# Nanobody design against a DUF1797 family protein from Lactobacillales

Target sequence: MVDSKLKEIINRLAKTTEAEETNRTRRFARDGEDVCAVTYDPTTGSFTFEDLKRNESYEFDNIDLAAIEVFDIL

Starting nanobody, numbered sequentially along the chain: QVQLAESGGGLVQAGGSLRLSCAASGRTDDIVLWGWFRQAPGKERDFVAGINLYLGSTYYADSVKGRFTITRDNYKNTLYLQMDSLKPEDTAVYYCKGAVRNRALYRSDPVWGQGTLVTVSS

Backbone model:
Amino acid sequence: MVDSKLKEIINRLAKTTEAEETNRTRRFARDGEDVCAVTYDPTTGSFTFEDLKRNESYEFDNIDLAAIEVFDIL
Amino acid sequence: QVQLAESGGGLVQAGGSLRLSCAASGRTDDIVLWGWFRQAPGKERDFVAGINLYLGSTYYADSVKGRFTITRDNYKNTLYLQMDSLKPEDTAVYYCKGAVRNRALYRSDPVWGQGTLVTVSS
């Protein structure tokens, strides 16, 4: 098995899209401190990315794009 | 330090085309990811398209795939967004964004342009 930071990010975000999921937000940390959070909205199919250090938000309309944004900030 | 400046916005009829430009100045070889976001009134900034300058790969939001094309001119340090088959829903302020490498801290920081308005009339 090859370790992949991006694969781990994608797997965590994919969990948020499951029909039975009740917590659709995942937080990601660097050096023990949360730096971003991603929330999936099943009614729109969009991922909202929050930059917790800059208090900014952006939307992505598919999981790969959201995952790349998370990977870049970590 | 990197600065980004957008140009090419304007008014166009539905079905038309525009090409946006984003000129980079300063330490432009520090840009790792380079792309476009857009913001319609009352909405968040939505990702549109990007390019990974290290790998050369391009990425598109599903909403623009097949209609928009992102390219880069190495000699001019300029990023382009060719927008074809424009729809009224594409009306927004378009922002250029660069993820700029911080060599001392081994991470990147965002740099944004000032935005250029695109209005697509029906």
């Amino acid at each position: 098995m090859v370790d992949s930071k991006l694969k781990e990010i994608i797997n965590r975000l994919a969990k948020t899209t499951e029909a039975e999921e009740t917590n659709r937000t995942r937080r990601f940390a660097r050096d023990g401190e949360d730096v971003c959070a991603v929330t999936y909205d099943p009614t729109t199919g969009s991922f909202t990315f929050e930059d917790l250090k800059r208090n900014e938000s952006y939307e992505f309309d598919n999981i790969d794009l959201a995952a790349i944004e998370v990977f870049d900030i970590l | 330090q990197v600065q980004l400046a957008e140009s090419g916005g304007g008014l166009v009829q539905a079905g038309g085309s525009l090409r946006l430009s984003c000129a980079a100045s300063g330490r432009t070889d520090d840009i790792v990811l380079w792309g476009w976001f857009r913001q319609a009134p009352g909405k968040e900034r939505d990702f549109v398209a990007g390019i990974n300058l290290y790998l050369g790969s391009t990425y598109y939001a599903d909403s623009v795939k097949g209609r928009f094309t992102i390219t880069r001119d190495n000699y001019k340090n300029t990023l382009y967004l060719q927008m074809d088959s424009l729809k009224p829903e594409d009306t927004a302020v378009y922002y250029c964004k660069g993820a700029v490498r911080n060599r001392a801290l081994y991470r990147s920081d965002p740099v944004w342009g000032q935005g250029t308005l695109v209005t697509v009339s029906s």

Every structure and outcome described here was a model's prediction rather than an experimental result.

## Serine in place of Ala99, arginine in place of Pro110

Here the two CDR3 substitutions raised predicted binding. Ala99 had only grazed Asp72 on the target's helix, whereas serine hydrogen-bonded to it. Arg110 kept proline's contact with target Arg54, reached Ile73 and formed salt bridges with Glu69 and Asp72. The binder's Trp112 also gained a hydrogen bond to target Glu56. Either new side chain could have suited this acidic patch, and the variant became the parent sequence.

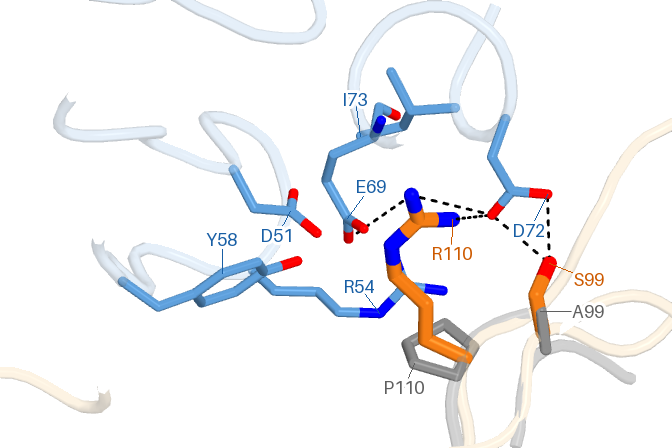
Ser99 and Arg110 near target Arg54, Glu69 and Asp72, with old side chains gray, new ones orange and target residues blue. Here and below, any dashes link polar atoms that lie close in one sampled model; the description keeps to bonds found in a majority of the models.

## Asparagine in place of Lys97, tyrosine in place of Asp109

The bottom line on this CDR3 pair was much poorer predicted binding, with no reliable pose. Lys97 had made a salt bridge with target Glu69 and a hydrogen bond to Tyr58, while Asp109 only brushed target Arg54. Short, neutral asparagine could not supply that salt bridge, though the bulky tyrosine may also have contributed.

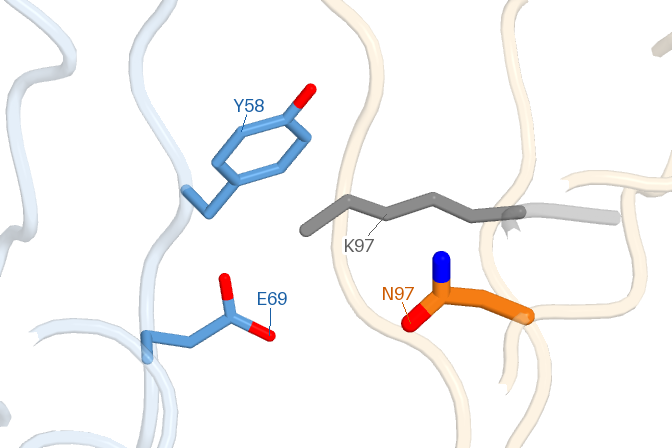
Asparagine in place of Lys97, with target Tyr58 and Glu69.

## Arginine in place of Leu33, serine in place of Asp109

Following these substitutions, the binder was predicted to bind far less tightly. Leu33, in CDR1, had rested against target Asp72, and Asp109 had made little contact. Arginine might have seemed a natural partner for aspartate, but the complex could not be modelled with confidence, and the parent sequence stayed.

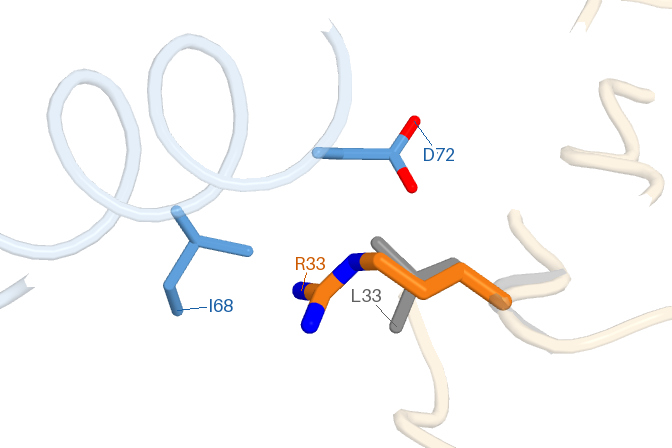
Arginine in place of Leu33, overlaid on the parent's pose beside target Ile68 and Asp72.

## Glycine in place of Lys97, glutamate in place of Arg110

Had the binder taken on this pair, the expected result would have been a large loss of binding. No dependable pose emerged. Both original residues had formed salt bridges with the target's acidic helix. Glycine removed one positive charge and glutamate reversed the other, plausibly turning attraction to target Glu69 and Asp72 into repulsion.

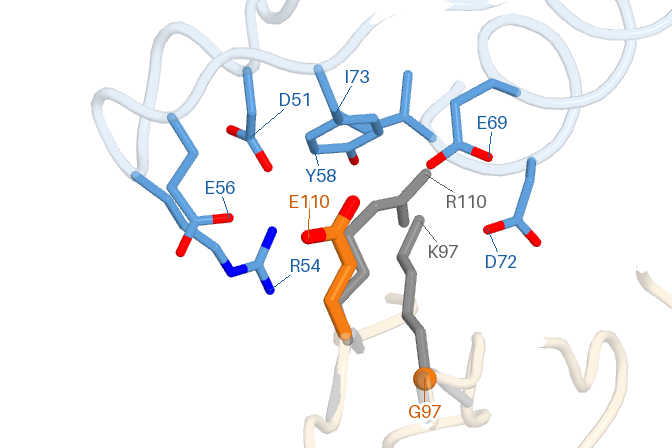
Gly97 and Glu110, overlaid on the parent's pose near target Tyr58, Glu69 and Asp72.

## Lysine in place of Ser99, aspartate in place of Arg107

Here the substitutions lowered predicted binding. Lys99 replaced serine's hydrogen bond to target Asp72 with a salt bridge and a bond to its backbone. Asp107 gave up arginine's contact with target Arg30 and found no lasting partner. Elsewhere, the binder's Arg110 lost target Glu69 and Ile73, and Trp112 lost its bond to target Glu56. These losses apparently outweighed the gains, so neither substitution was kept.

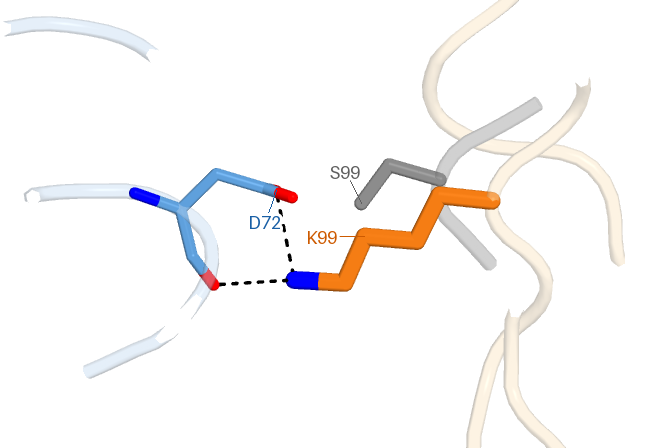
Lysine in place of Ser99, with target Asp72.

## Leucine in place of Tyr106, asparagine in place of Ser108

The bottom line on these CDR3 substitutions was improved predicted binding. Leu106 retained tyrosine's backbone hydrogen bond to Arg30 on a target strand, and Asn108 hydrogen-bonded to target Asp72 as serine had. The unchanged contacts did not explain the gain. Both substitutions entered the parent sequence.

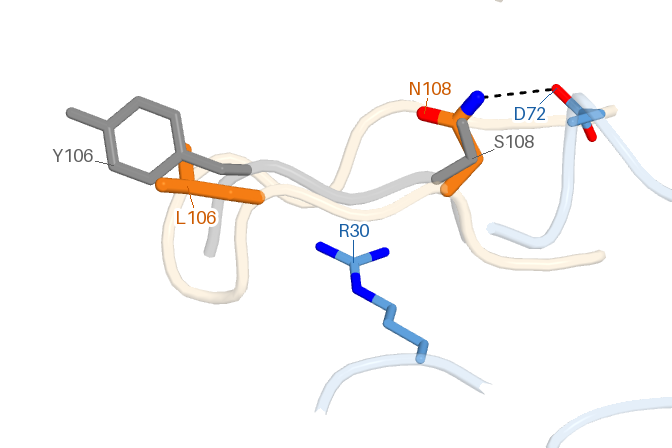
Leu106 and Asn108, with target Arg30 and Asp72.

## Glutamate in place of Asp109, tyrosine in place of Arg110

Following this pair, the binder was expected to bind much less tightly. Neither acid at position 109 held a steady contact. Tyr110 hydrogen-bonded to target Asp72 and the Ile73 backbone, but lacked arginine's salt bridges and its contact with Arg54. The binder's Lys97 and Trp112 also lost hydrogen bonds to target Tyr58 and Glu56, suggesting that the changes unsettled their surroundings.

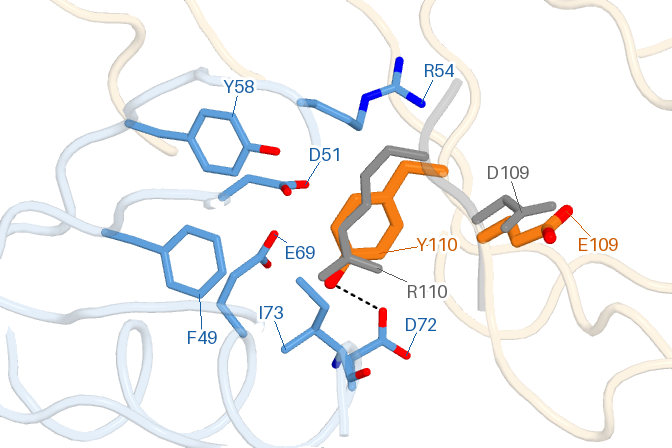
Glu109 and Tyr110, with target Arg54, Glu69, Asp72 and Ile73.

## Histidine in place of Leu33, tryptophan in place of Leu106

Had the binder adopted these substitutions, predicted binding would have fallen sharply. The variant had no trustworthy pose. Leu33 had lain against target Asp72, and Leu106 had bonded to target Arg30 through its backbone. Since position 106 had already accommodated tyrosine, suspicion leaned toward His33, without excluding the larger tryptophan.

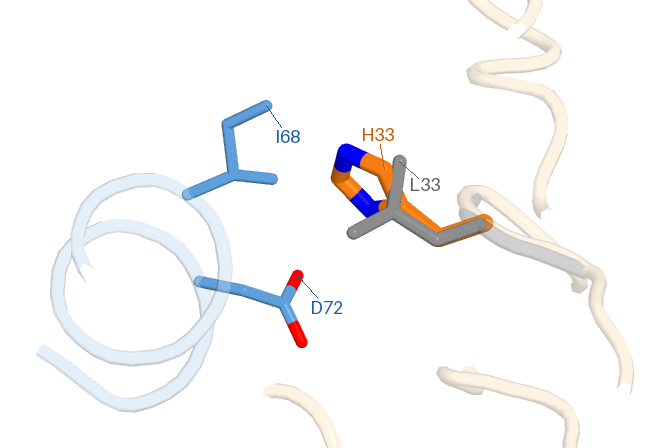
Histidine in place of Leu33, overlaid on the parent's pose beside target Ile68 and Asp72.

## Alanine in place of Ser99, proline in place of Arg110

Here restoring the two starting residues lowered predicted binding. Ala99 lost the hydrogen bond to target Asp72, and Pro110 touched only target Arg54, giving up the salt bridges. The binder's Asp109 gained a salt bridge with that arginine, but Arg107 moved near its like charge and Trp112 lost its bond to target Glu56. This supported the original pair without separating its members, and both stayed.

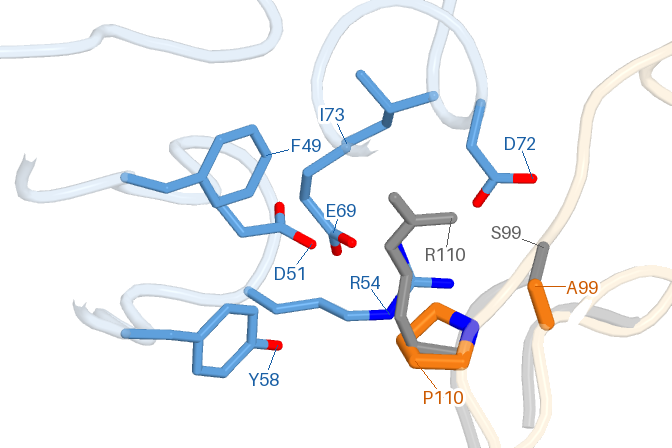
Ala99 and Pro110, with target Arg54, Glu69 and Asp72.

## Histidine in place of Leu33, leucine in place of Arg110

The bottom line on this variant was far poorer predicted binding, and its placement was uncertain. Histidine replaced the aliphatic side chain against target Asp72, while leucine could not reproduce arginine's salt bridges to target Glu69 and Asp72. Either change could have been responsible.

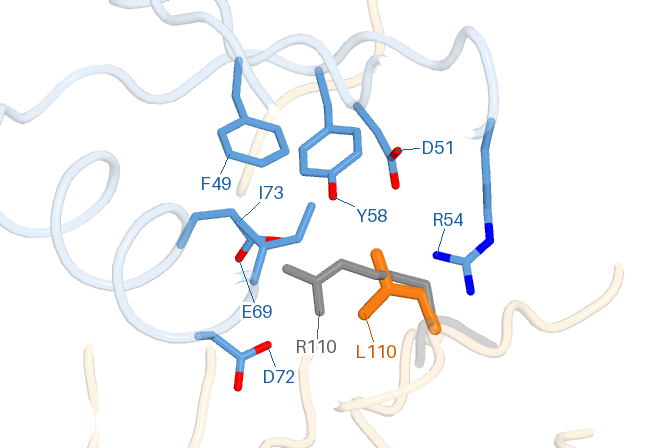
Leucine in place of Arg110, overlaid on the parent's pose near target Arg54, Glu69 and Asp72.

## Tryptophan in place of Tyr59, lysine in place of Asn108

Following these substitutions, the binder was predicted to bind about as tightly as the parent sequence. Trp59, in CDR2, covered the target's helical Leu65 and Ile68 just as tyrosine had. Lys108 exchanged a hydrogen bond to target Asp72 for a salt bridge. Both positions seemed to tolerate residues that did a similar job, but the parent sequence was retained.

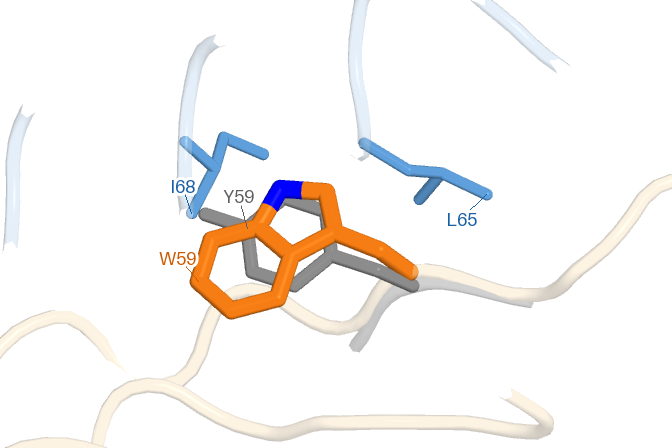
Tryptophan in place of Tyr59, with target Leu65 and Ile68.

## Phenylalanine in place of Leu33, isoleucine in place of Arg107

Had the binder taken on this pair, the modelled result would have been a severe loss of binding. No credible pose remained. Arg107 had lain against target Arg30 despite their like charges. Removing that repulsion did not rescue a variant that also put a bulkier ring where Leu33 had met target Asp72.

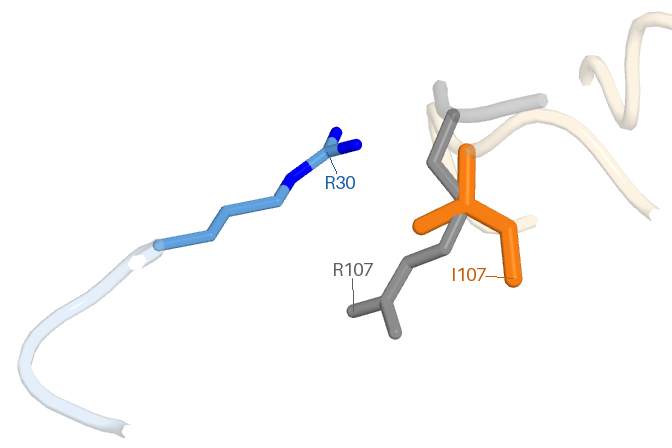
Isoleucine in place of Arg107, overlaid on the parent's pose beside target Arg30.

## Tyrosine in place of both Arg107 and Arg110

Here the two tyrosines greatly lowered predicted binding. Tyr107 lay against target Arg30 and Lys53 without arginine's charge conflict. Tyr110 touched target Arg54 and hydrogen-bonded to Asp72, but the salt bridges disappeared, as did the bond from the binder's Lys97 to target Tyr58. The rings may have fitted poorly despite their new contacts.

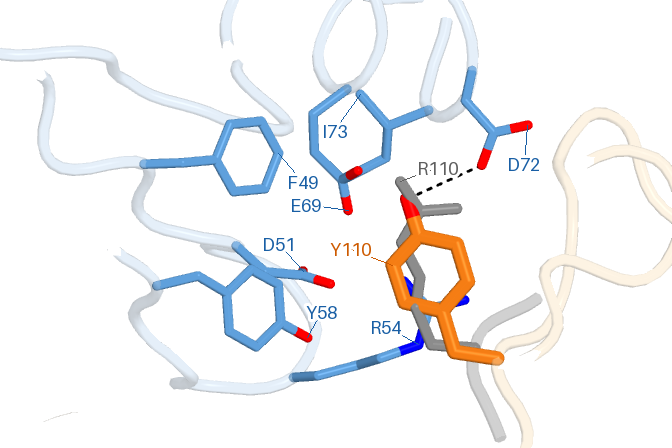
Tyrosine in place of Arg110, with target Arg54, Glu69 and Asp72.

## Serine in place of Arg107, proline in place of Arg110

The bottom line on this pair was improved predicted binding. Ser107 only skimmed target Arg30, removing the like-charge pairing. Pro110 kept contact with Arg54 in a target loop, and the binder's Asp109 gained a salt bridge to it. The gain came despite losing Arg110's salt bridges and the hydrogen bonds from Lys97 and Trp112, so those were not essential.

The earlier proline-restoring variant had differed only in carrying Ala99 and Arg107, which pointed to one or both serines as the advantage. This variant became the parent sequence.

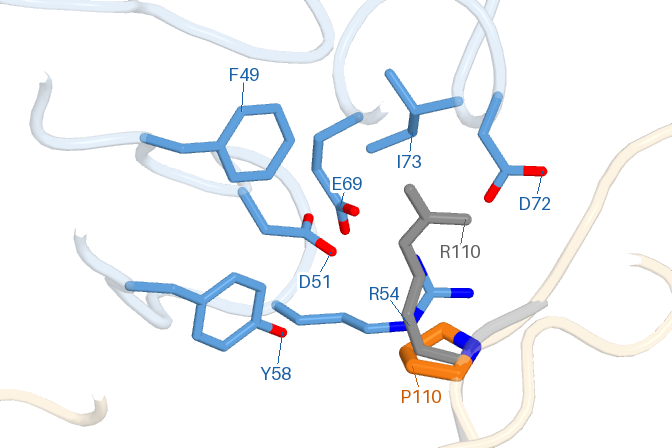
Proline in place of Arg110, with target Arg54, Glu69 and Asp72.

## Asparagine in place of Leu33, tryptophan in place of Asp109

Following these substitutions, the binder was expected to bind far less tightly, and it could not be placed reliably. Asparagine made the side chain facing target Asp72 polar, while tryptophan removed the charge that now paired with target Arg54. Both were plausible causes.

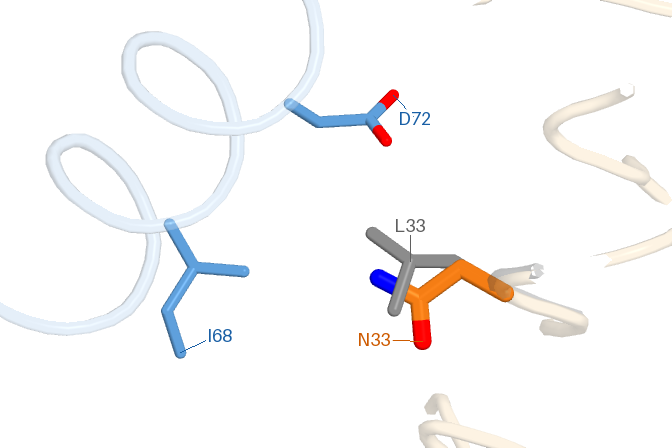
Asparagine in place of Leu33, overlaid on the parent's pose beside target Ile68 and Asp72.

## Glutamate in place of Leu105, tyrosine in place of Pro110

Had the binder adopted this CDR3 pair, the predicted result would have been a large loss of binding. Glu105 lost leucine's backbone hydrogen bond to target Arg30 and formed no stable replacement, despite its complementary charge. Tyr110 stayed against target Arg54 and bonded to Asp72. The binder's Asn108 gained a backbone bond to target Arg54, but Asp109 lost its salt bridge there, suggesting an unfavorable shift of the loop.

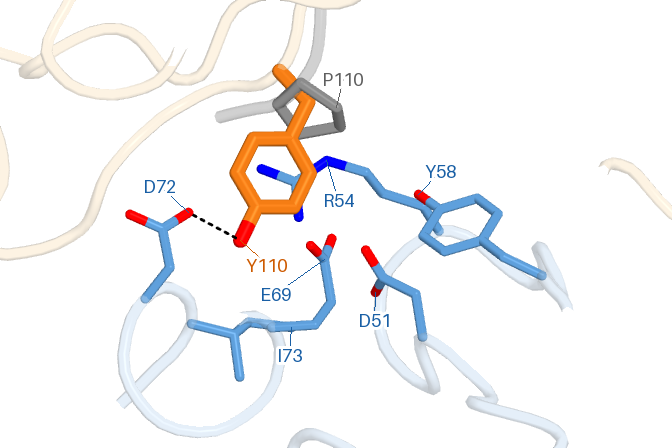
Tyrosine in place of Pro110, with target Arg54 and Asp72.

## Phenylalanine in place of Leu33, arginine in place of Lys97

Here two conservative substitutions sharply lowered predicted binding and left the pose unresolved. Leu33 had contacted target Asp72, and Lys97 had paired with target Glu69. Hydrophobicity and charge were preserved, so shape probably mattered at one or both positions.

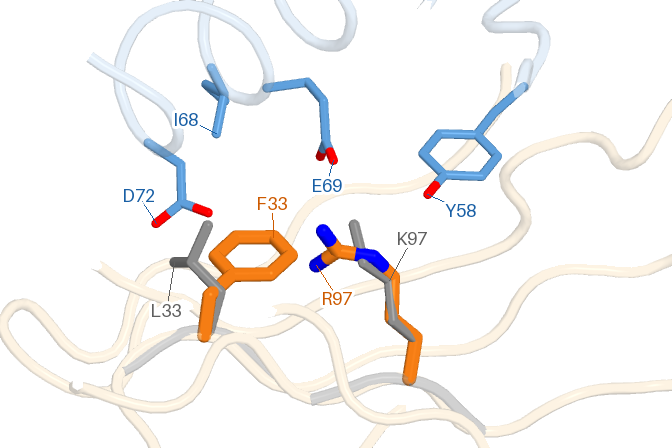
Phe33 and Arg97, overlaid on the parent's pose near target Tyr58, Ile68, Glu69 and Asp72.

## What the predictions favored

The best design carried Ser99, Leu106, Ser107 and Asn108, with Pro110 restored. Its predicted binding was far better than the starting nanobody's, and its interface was modelled with moderate confidence.

Final sequence: QVQLAESGGGLVQAGGSLRLSCAASGRTDDIVLWGWFRQAPGKERDFVAGINLYLGSTYYADSVKGRFTITRDNYKNTLYLQMDSLKPEDTAVYYCKGSVRNRALLSNDPVWGQGTLVTVSS

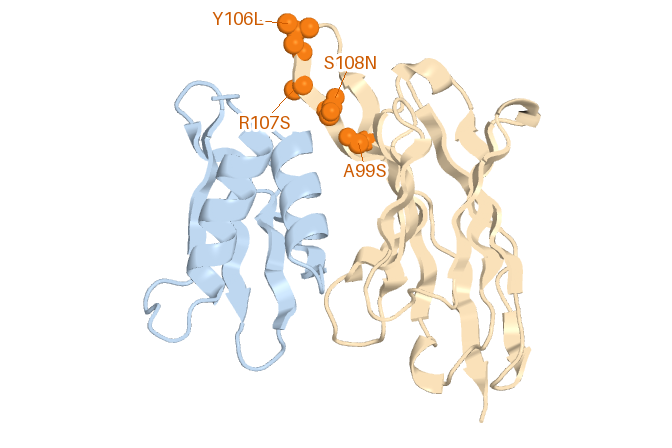
The final complex, with the target pale blue, the binder pale orange and side chains differing from the start as orange spheres.

The binder's framework carried much of the modelled interface, although it was never varied. Arg45 and Phe47 made backbone hydrogen bonds with Glu59 on a target strand. The aromatic Phe37, Phe47 and Trp112 together covered target Tyr58, Phe60 and Leu65, while Asp62 and Ser63 bonded to the target loop at Asp61 and Asn62.

Along the target's helix, the predictions favored an aromatic residue at binder position 59, leucine at 33, lysine at 97 to meet Glu69, and small hydrogen-bond donors at 99 and 108 for Asp72. Near the target's Arg30 and Arg54, they favored backbone bonds from binder Leu105 and Leu106, a small neutral residue at 107, and aspartate at 109 beside Pro110. Arginine also served at 110 in earlier parent sequences.

The predictions argued against replacing the binder's Leu33 or Lys97, which always accompanied loss of a reliable pose, and against tyrosine at 110, which always accompanied a large predicted drop. Substitutions came in pairs, so these remained recurring associations rather than isolated effects. Adding a charge opposite to a nearby target residue was not enough by itself to improve predicted binding.